Nanobody mutations at the surface of a Brucella SET domain-containing protein

This site on a Brucella SET domain-containing protein poses a problem of mixed chemistry. Aromatic and aliphatic side chains lie among acidic and basic ones, spread over strands, helices and loops, so a nanobody has to cover greasy surface while accommodating the charges beside it. Every structure and binding outcome here comes from computational prediction, not from measurement.

The target sequence is: MTAAPIRYLLSTPSFARNDAEVDFKLRPAPRRRGDKSQWVDGDGIKVRLVSRAANLRGLKQGAEIYVGYGYEHWPLSERIDASILIRMRNFNELAFQNSRI

The starting nanobody is: QVQLVESGGGSVQAGGSLRLSCAASGRTGRFPLMAWFRQAPGKERENVAVINFDGSSTYYAESVKGRFTISRDNAKNTVYLQMNSLKPEDTAVYYCAAAKILTPRFREESAYDYWGQGTQVTVSS

Co-folded model of the target and the binder:
Amino acid sequence: MTAAPIRYLLSTPSFARNDAEVDFKLRPAPRRRGDKSQWVDGDGIKVRLVSRAANLRGLKQGAEIYVGYGYEHWPLSERIDASILIRMRNFNELAFQNSRI
Amino acid sequence: QVQLVESGGGSVQAGGSLRLSCAASGRTGRFPLMAWFRQAPGKERENVAVINFDGSSTYYAESVKGRFTISRDNAKNTVYLQMNSLKPEDTAVYYCAAAKILTPRFREESAYDYWGQGTQVTVSS
Repeated sequence: MTAAPIRYLLSTPSFARNDAEVDFKLRPAPRRRGDKSQWVDGDGIKVRLVSRAANLRGLKQGAEIYVGYGYEHWPLSERIDASILIRMRNFNELAFQNSRI
Repeated sequence: QVQLVESGGGSVQAGGSLRLSCAASGRTGRFPLMAWFRQAPGKERENVAVINFDGSSTYYAESVKGRFTISRDNAKNTVYLQMNSLKPEDTAVYYCAAAKILTPRFREESAYDYWGQGTQVTVSS
């Protein structure tokens, strides 16, 4: 059985609703009452809040990611860690050969 | 709503340089991907360069590698294409594009949600 695809939103808890619902026009899709961390986008794909770089370590290969305004408020060290983890998961071996870091 | 406006196109002799700019308006956060595409007359539109949300990763088409440089200024929501050592085969309409989503499909037109009107670059012998 193949798991349903999921996308991620990089933000903070305090900015996430505005980023998702106003900026990206995502529709709330709480897993349970009171959940403020999950949406569905126009492709029908679930979008989950990521507010810490450590939560990207399980990121599947080729995962698709919204970058919210709240990401600008992550500490620099968190943004560096996230950039490394995302690059490792989002660019296949051929595209990696063209990256500059 | 989001608008992308290219500038900096024009005519130049082979071996010359041009710098294209693309300013984005209507959004308060950064785009996860911004890219340049080009279309020469009678040809399919092709990806030229891509830059990710913090500038840490770039991609260049083989035909421009070493000659073109993509960069971005997130404070201005602007992406640039520095084009050096221009050749007549670089003659095309250049399009700026931006995506809402960071995706490994970054070379595909379908990954990009917003497009500029295009700016003409003409390189004469």

Numbering runs sequentially along each chain, with no antibody scheme. Mutations are always in the nanobody, and each trial is compared with the current lead, the best design up to that point.

With T28R applied in the first trial, binding to the target is presumably enhanced. Thr28, in CDR1, only grazes the target's Asp23 and Tyr69, whereas arginine packs against Tyr69. Its longer side chain probably reaches an aromatic surface that threonine cannot cover. This variant becomes the current lead.

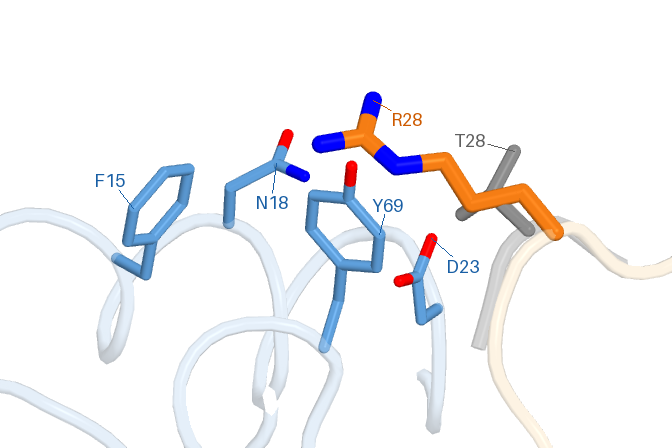
T28R near Asp23 and Tyr69, with the old side chain gray, the new one orange and target residues blue. Dashes in these pictures mark polar contacts in a single prediction; the text goes by what most predictions agree on, which may be fewer bonds.

The binder with Y59E and L102S is a weaker predicted hit than the current lead. In CDR2, position 59 trades the target's Asn98 for Phe91. In CDR3, Ser102 keeps the backbone hydrogen bond to the target's Ile65 and adds a bond to Asn90, but gives up leucine's packing on Ile65 and Phe91. The pose shifts, and the new contacts apparently do not repay the lost hydrophobic cover.

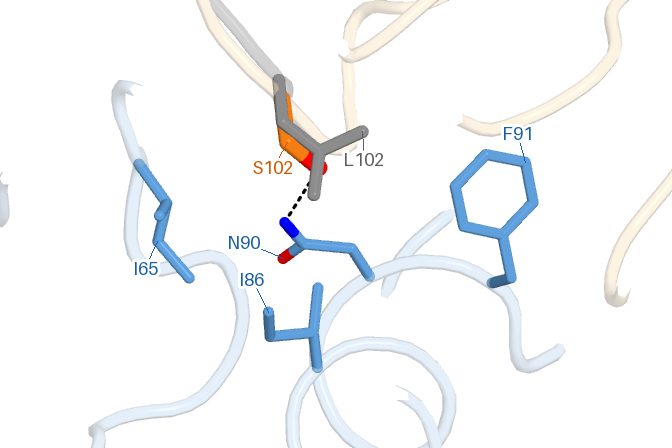
L102S beside the target's Ile65, Asn90 and Phe91.

After R28Y, S57T and Y59F, the computed affinity is lower. Tyr28 rests on the target's Asp23 instead of Tyr69, and neighbouring Arg27 loses the target's Phe24. Thr57 remains marginal, while Phe59 gives up the packing on Asn98. Both CDR1 and CDR2 lose contacts, so either could be responsible.

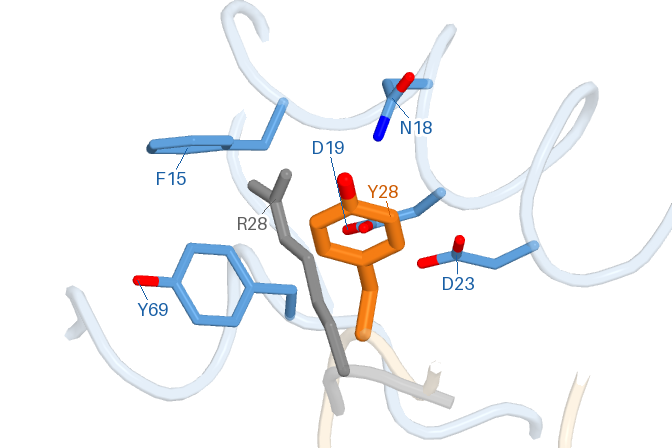
R28Y with the target's Asp23 and Tyr69.

With F53I, Y59V and R105Y in place, the modelled target is engaged worse than by the current lead. Phe53 in CDR2 covers a hydrophobic patch formed by the target's Val67, Tyr71 and Ile86, but isoleucine merely brushes Val67, perhaps for want of a broad ring. Val59 makes no lasting contact, Tyr105 cannot keep the salt bridge to the target's Glu64, and the pose moves.

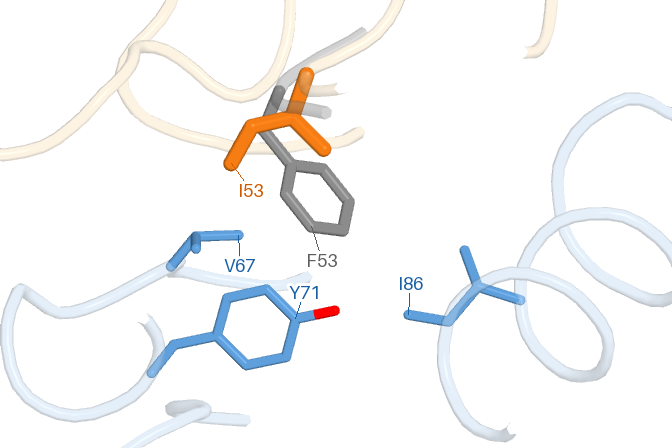
F53I facing the target's Val67, Tyr71 and Ile86.

Following F53Y, D54E and Y59H, the complex is predicted to be less stable. Tyr53 retains the target's Val67 and Tyr71 but loses Ile86, possibly because its hydroxyl suits that nonpolar corner poorly. The longer Glu54 drops aspartate's hydrogen bond to Ser83, and His59 leaves Asn98 for a glancing contact with Gln97.

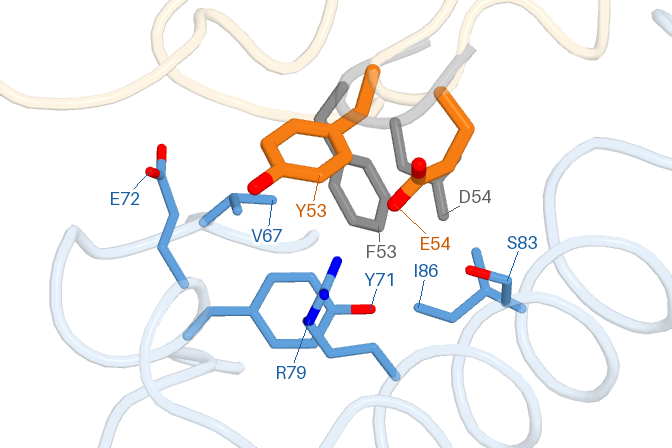
F53Y and D54E near the target's Val67, Tyr71, Ser83 and Ile86.

With R28L, K100I and R105Y applied, predicted binding is sharply reduced. No reliable pose emerges, so there are no new contacts to read. In the current lead, Arg28 packs on the target's Tyr69, Lys100 skims Phe24 and Tyr66, and Arg105 pairs with Glu64. Removing these positive charges together may matter, but their effects cannot be separated.

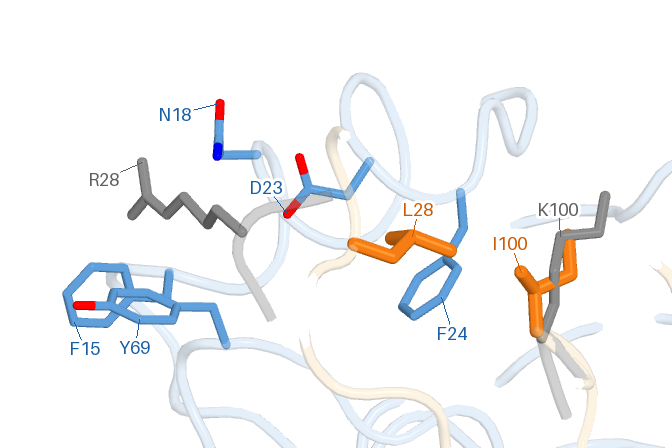
K100I and R28L, laid onto the earlier design's pose, near the target's Phe24 and Tyr69.

The binder with R28Y, R30P and R107Y is a much weaker hit in the prediction. Here Tyr28 keeps the packing on the target's Tyr69, and position 107 makes no steady contact either way. Pro30 touches the target's Glu72 without arginine's salt bridge, and the binder's Ile101 loses Arg7. Proline restricts the backbone and lacks an amide hydrogen, so it may also disturb CDR1.

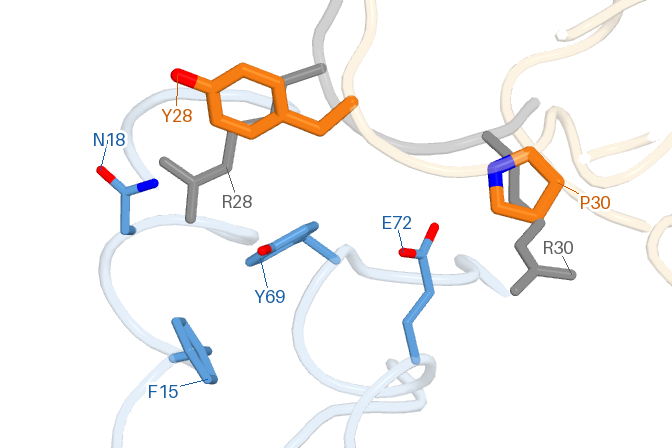
R28Y and R30P beside the target's Tyr69 and Glu72.

After I101K and P104K, the expected affinity is about the same. Lys101 still lies along the target's Arg7, Glu64 and Tyr66, but loses Ile65 and brings like charge close to Arg7. Lys104 leaves Gly62 to form a salt bridge with the target's Glu93, while the binder's Phe106 loses Phe91. Gains and losses plausibly cancel, and neither mutation is kept.

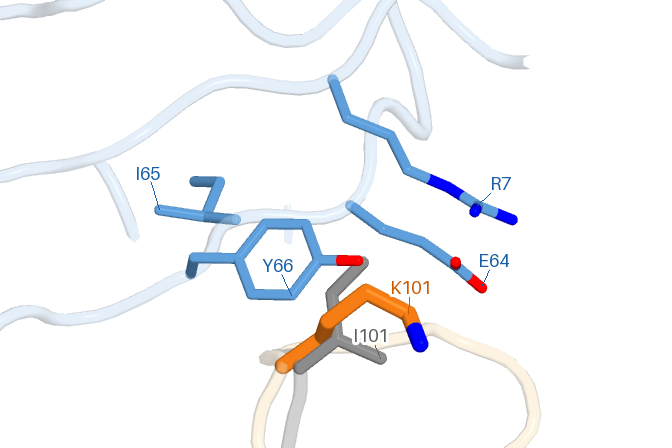
I101K among the target's Arg7, Glu64, Ile65 and Tyr66.

With T58A, I101L and F106Y in place, the target is predicted to be engaged better. Thr58 has only a fleeting contact, whereas Ala58 makes a backbone hydrogen bond with the target's Ala95 and packs on Gln97; a smaller side chain may let the main chains approach. Leu101 keeps isoleucine's partners, and Tyr106 adds the target's Leu94 to its packing on Phe91. The mutations go forward together as the current lead.

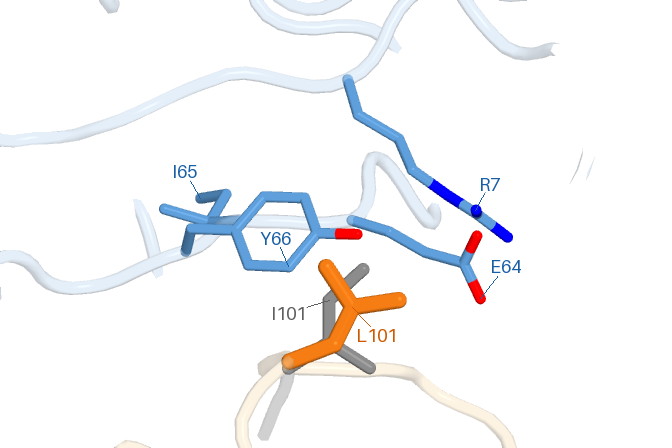
I101L against the target's Arg7, Glu64, Ile65 and Tyr66.

Following P32A and S56G, the modelled complex is more stable. Ala32 has less contact with the target's Val67 than proline does, and Gly56 preserves serine's backbone hydrogen bond with Gln97. Elsewhere, Asp54 gains packing on the target's Ser83 and Pro104 on Glu64, while Arg105 loses both its Glu64 salt bridge and its unfavorable proximity to Arg7. These contacts do not clearly explain the gain, though added flexibility may help the loops settle. Both mutations join the current lead.

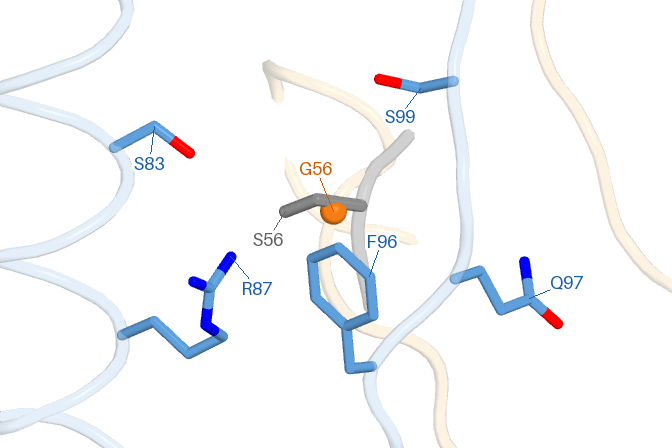
S56G near the target's Phe96 and Gln97.

With G55I, K100V and R107N applied, binding is presumably much reduced. The prediction finds no convincing pose. In the current lead, Gly55 lies just beside the target's Gln97 and Asn98, Lys100 packs on Phe24, and Arg107 has no steady partner. Branched side chains might strain the CDR2 turn or fall short of Phe24, but this is conjecture.

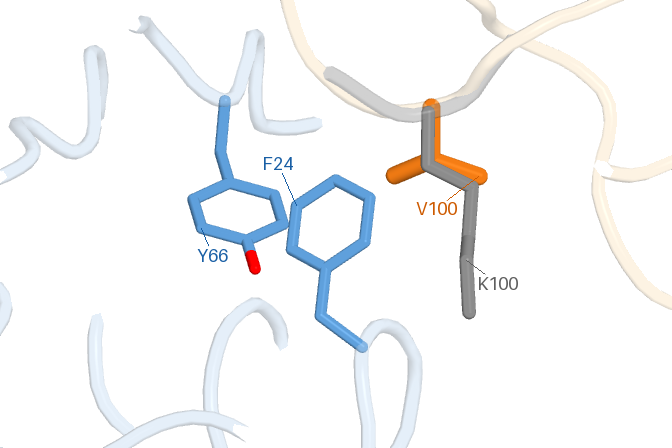
K100V, laid onto the earlier design's pose, near the target's Phe24 and Tyr66.

The binder with R28L, A58I and P104F comes out as a weaker predicted hit. Leu28 moves from the target's Tyr69 to Asp23, and Arg27 loses its hold on Phe24 and the Val67 backbone. Ile58 exchanges the Ala95 bond and Gln97 packing for a bond to Asn98. Phe104, despite its size, hardly meets the target's Gly62 and Glu64, where proline sits snugly.

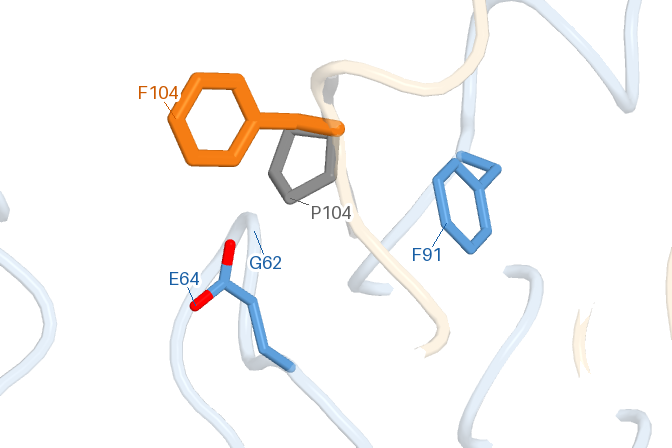
P104F with the target's Gly62, Glu64 and Phe91.

After I51N, T103D and Y106R, the modelled affinity is lower. Position 51 has little contact to lose. Thr103 hydrogen-bonds to the target's Glu64, whereas Asp103 places negative charge beside that carboxylate, a likely penalty. Arg106 still packs on Phe91 and Leu94, swapping tyrosine's hydrogen bond to Glu93 for one to the Asn90 backbone.

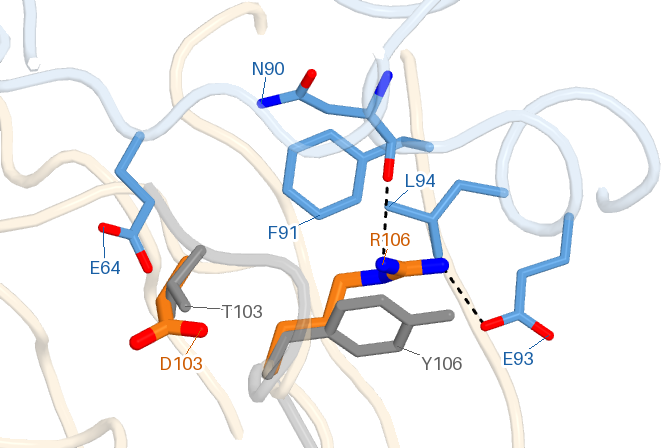
Y106R and T103D near the target's Glu64, Asn90, Phe91, Glu93 and Leu94.

With R30I and A58T in place, the target is expected to be engaged about as well as by the current lead, which stays. Ile30 keeps the packing on the target's Val67 and Glu72 and the backbone hydrogen bond to Glu72. It loses Tyr71 and the salt bridge, but also escapes the like charge of Arg79, a possible compensation. Thr58 loses Ala95 and Gln97, so neither that contact nor the salt bridge looks indispensable.

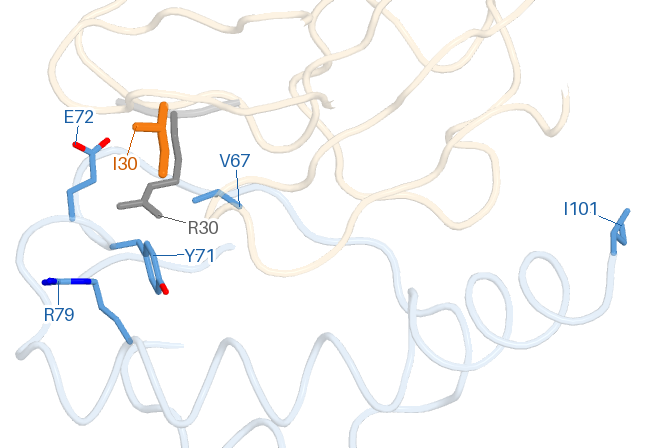
R30I among the target's Val67, Tyr71, Glu72 and Arg79.

Following G55T and Y106G, the computed complex is far less stable. Thr55 packs on the target's Ser83, but Gly106 gives up Phe91 and Glu93 and scarcely reaches Leu94. The pose shifts, taking both Arg30 and Phe53 off the target's Val67. Losing the ring is a plausible cause, although replacing the CDR2 glycine could also contribute.

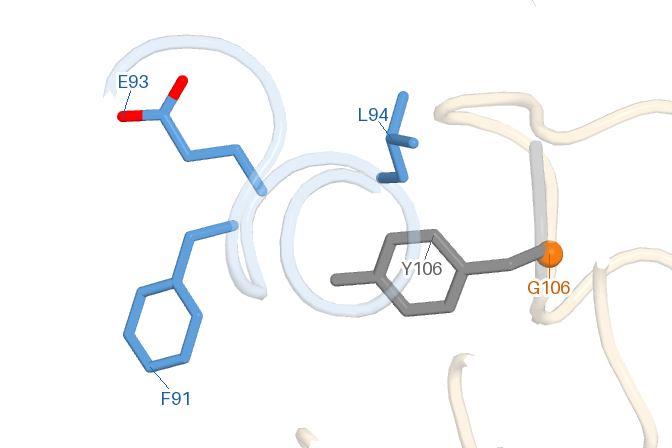
Y106G opposite the target's Phe91, Glu93 and Leu94.

With Y106F applied, binding is presumably maintained. Phenylalanine packs on the target's Phe91 and Leu94 as tyrosine does, lacking only the hydrogen bond to Glu93. As a lone mutation, it suggests that the hydroxyl adds little. The current lead keeps Tyr106.

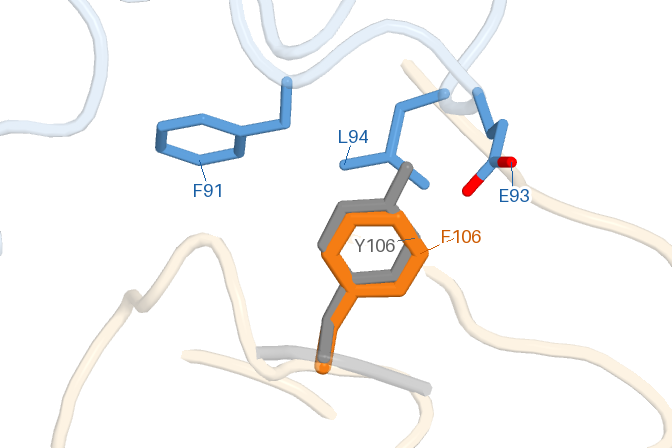
Y106F beside the target's Phe91, Glu93 and Leu94.

The binder with R28K, F53D and T103R is predicted to be a far weaker hit. Lys28 leaves the target's Tyr69, and Asp53 offers a small charged group to the hydrophobic patch, barely reaching Val67 and Tyr71. Arg103 gains a salt bridge with Glu64 but approaches the target's Arg7. The pose shifts, and the binder's Arg30 and Asp54 lose packing too.

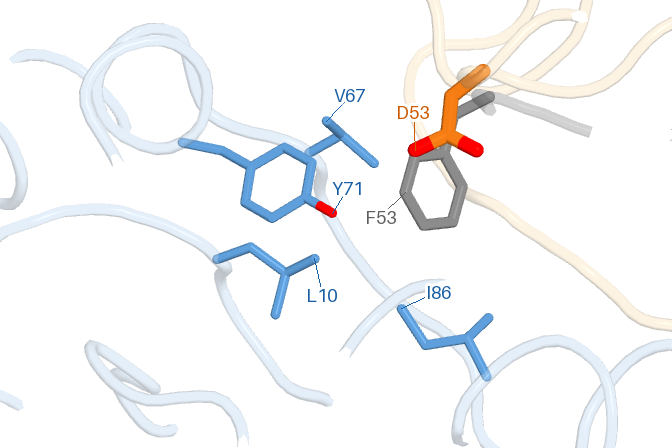
F53D facing the target's Val67, Tyr71 and Ile86.

After D54W, T103N and P104I, the predicted affinity is lower. Trp54 packs on the target's Tyr71, Ser83 and Ile86 and hydrogen-bonds to Tyr71, but Arg30 loses Val67, Tyr71 and its backbone bond to Glu72. The indole may be gaining ground at CDR1's expense. Asn103 also drops the hydrogen bond to Glu64, and Ile104 trades Glu64 for Asn90.

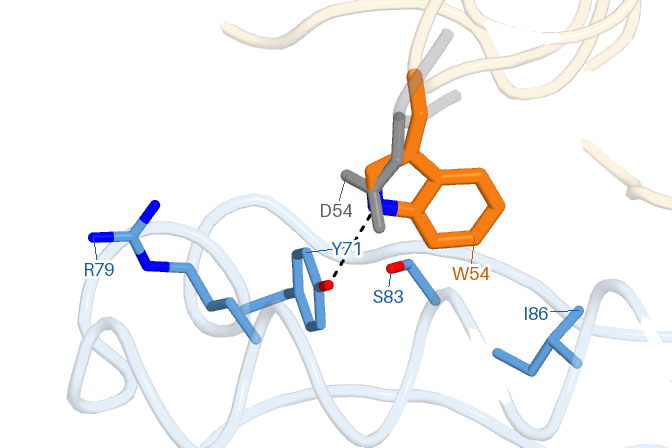
D54W near the target's Tyr71, Ser83 and Ile86.

The best design overall is the one from the tenth trial, carrying T28R, P32A, S56G, T58A, I101L and F106Y. It is predicted to bind far better than the start, with a confidently modelled interface.

Its sequence is: QVQLVESGGGSVQAGGSLRLSCAASGRRGRFALMAWFRQAPGKERENVAVINFDGGSAYYAESVKGRFTISRDNAKNTVYLQMNSLKPEDTAVYYCAAAKLLTPRYREESAYDYWGQGTQVTVSS

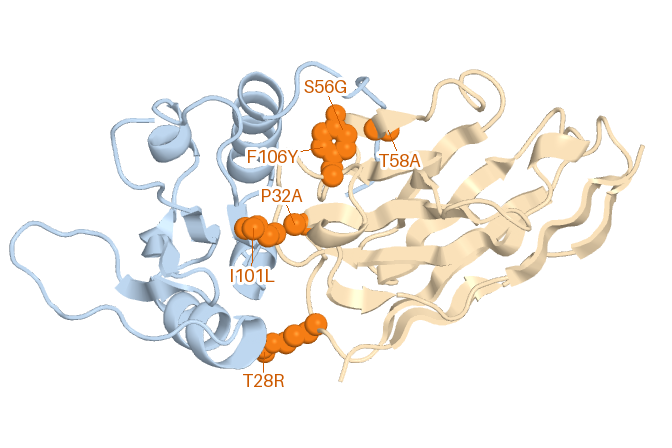
The final complex, target pale blue and binder pale orange, with side chains that differ from the start as orange spheres.

The predictions favor a binder that covers this target's hydrophobic surfaces with well-fitted side chains. That means phenylalanine at 53 against the target's Val67, Tyr71 and Ile86, leucine at 102 on Ile65 and Phe91, and either tyrosine or phenylalanine at 106 over Phe91 and Leu94. In CDR1, they favor arginine at 28 on the target's Tyr69, with Arg27 and Lys100 of the binder meeting Phe24, while position 30 appears to accept arginine or isoleucine. Small residues at 55, 56 and 58 suit the target segment around Gln97, and Leu101, Thr103 and Pro104 of the binder fit around the target's Glu64.

The models discourage proline at 30, branching at 55, glycine at 106, acid at 53 or 103, and bulk at 54 or 104, though each warning comes from mutations made in combination. Extra salt bridges bring no clear predicted gain here, and they seem a poor trade for close packing.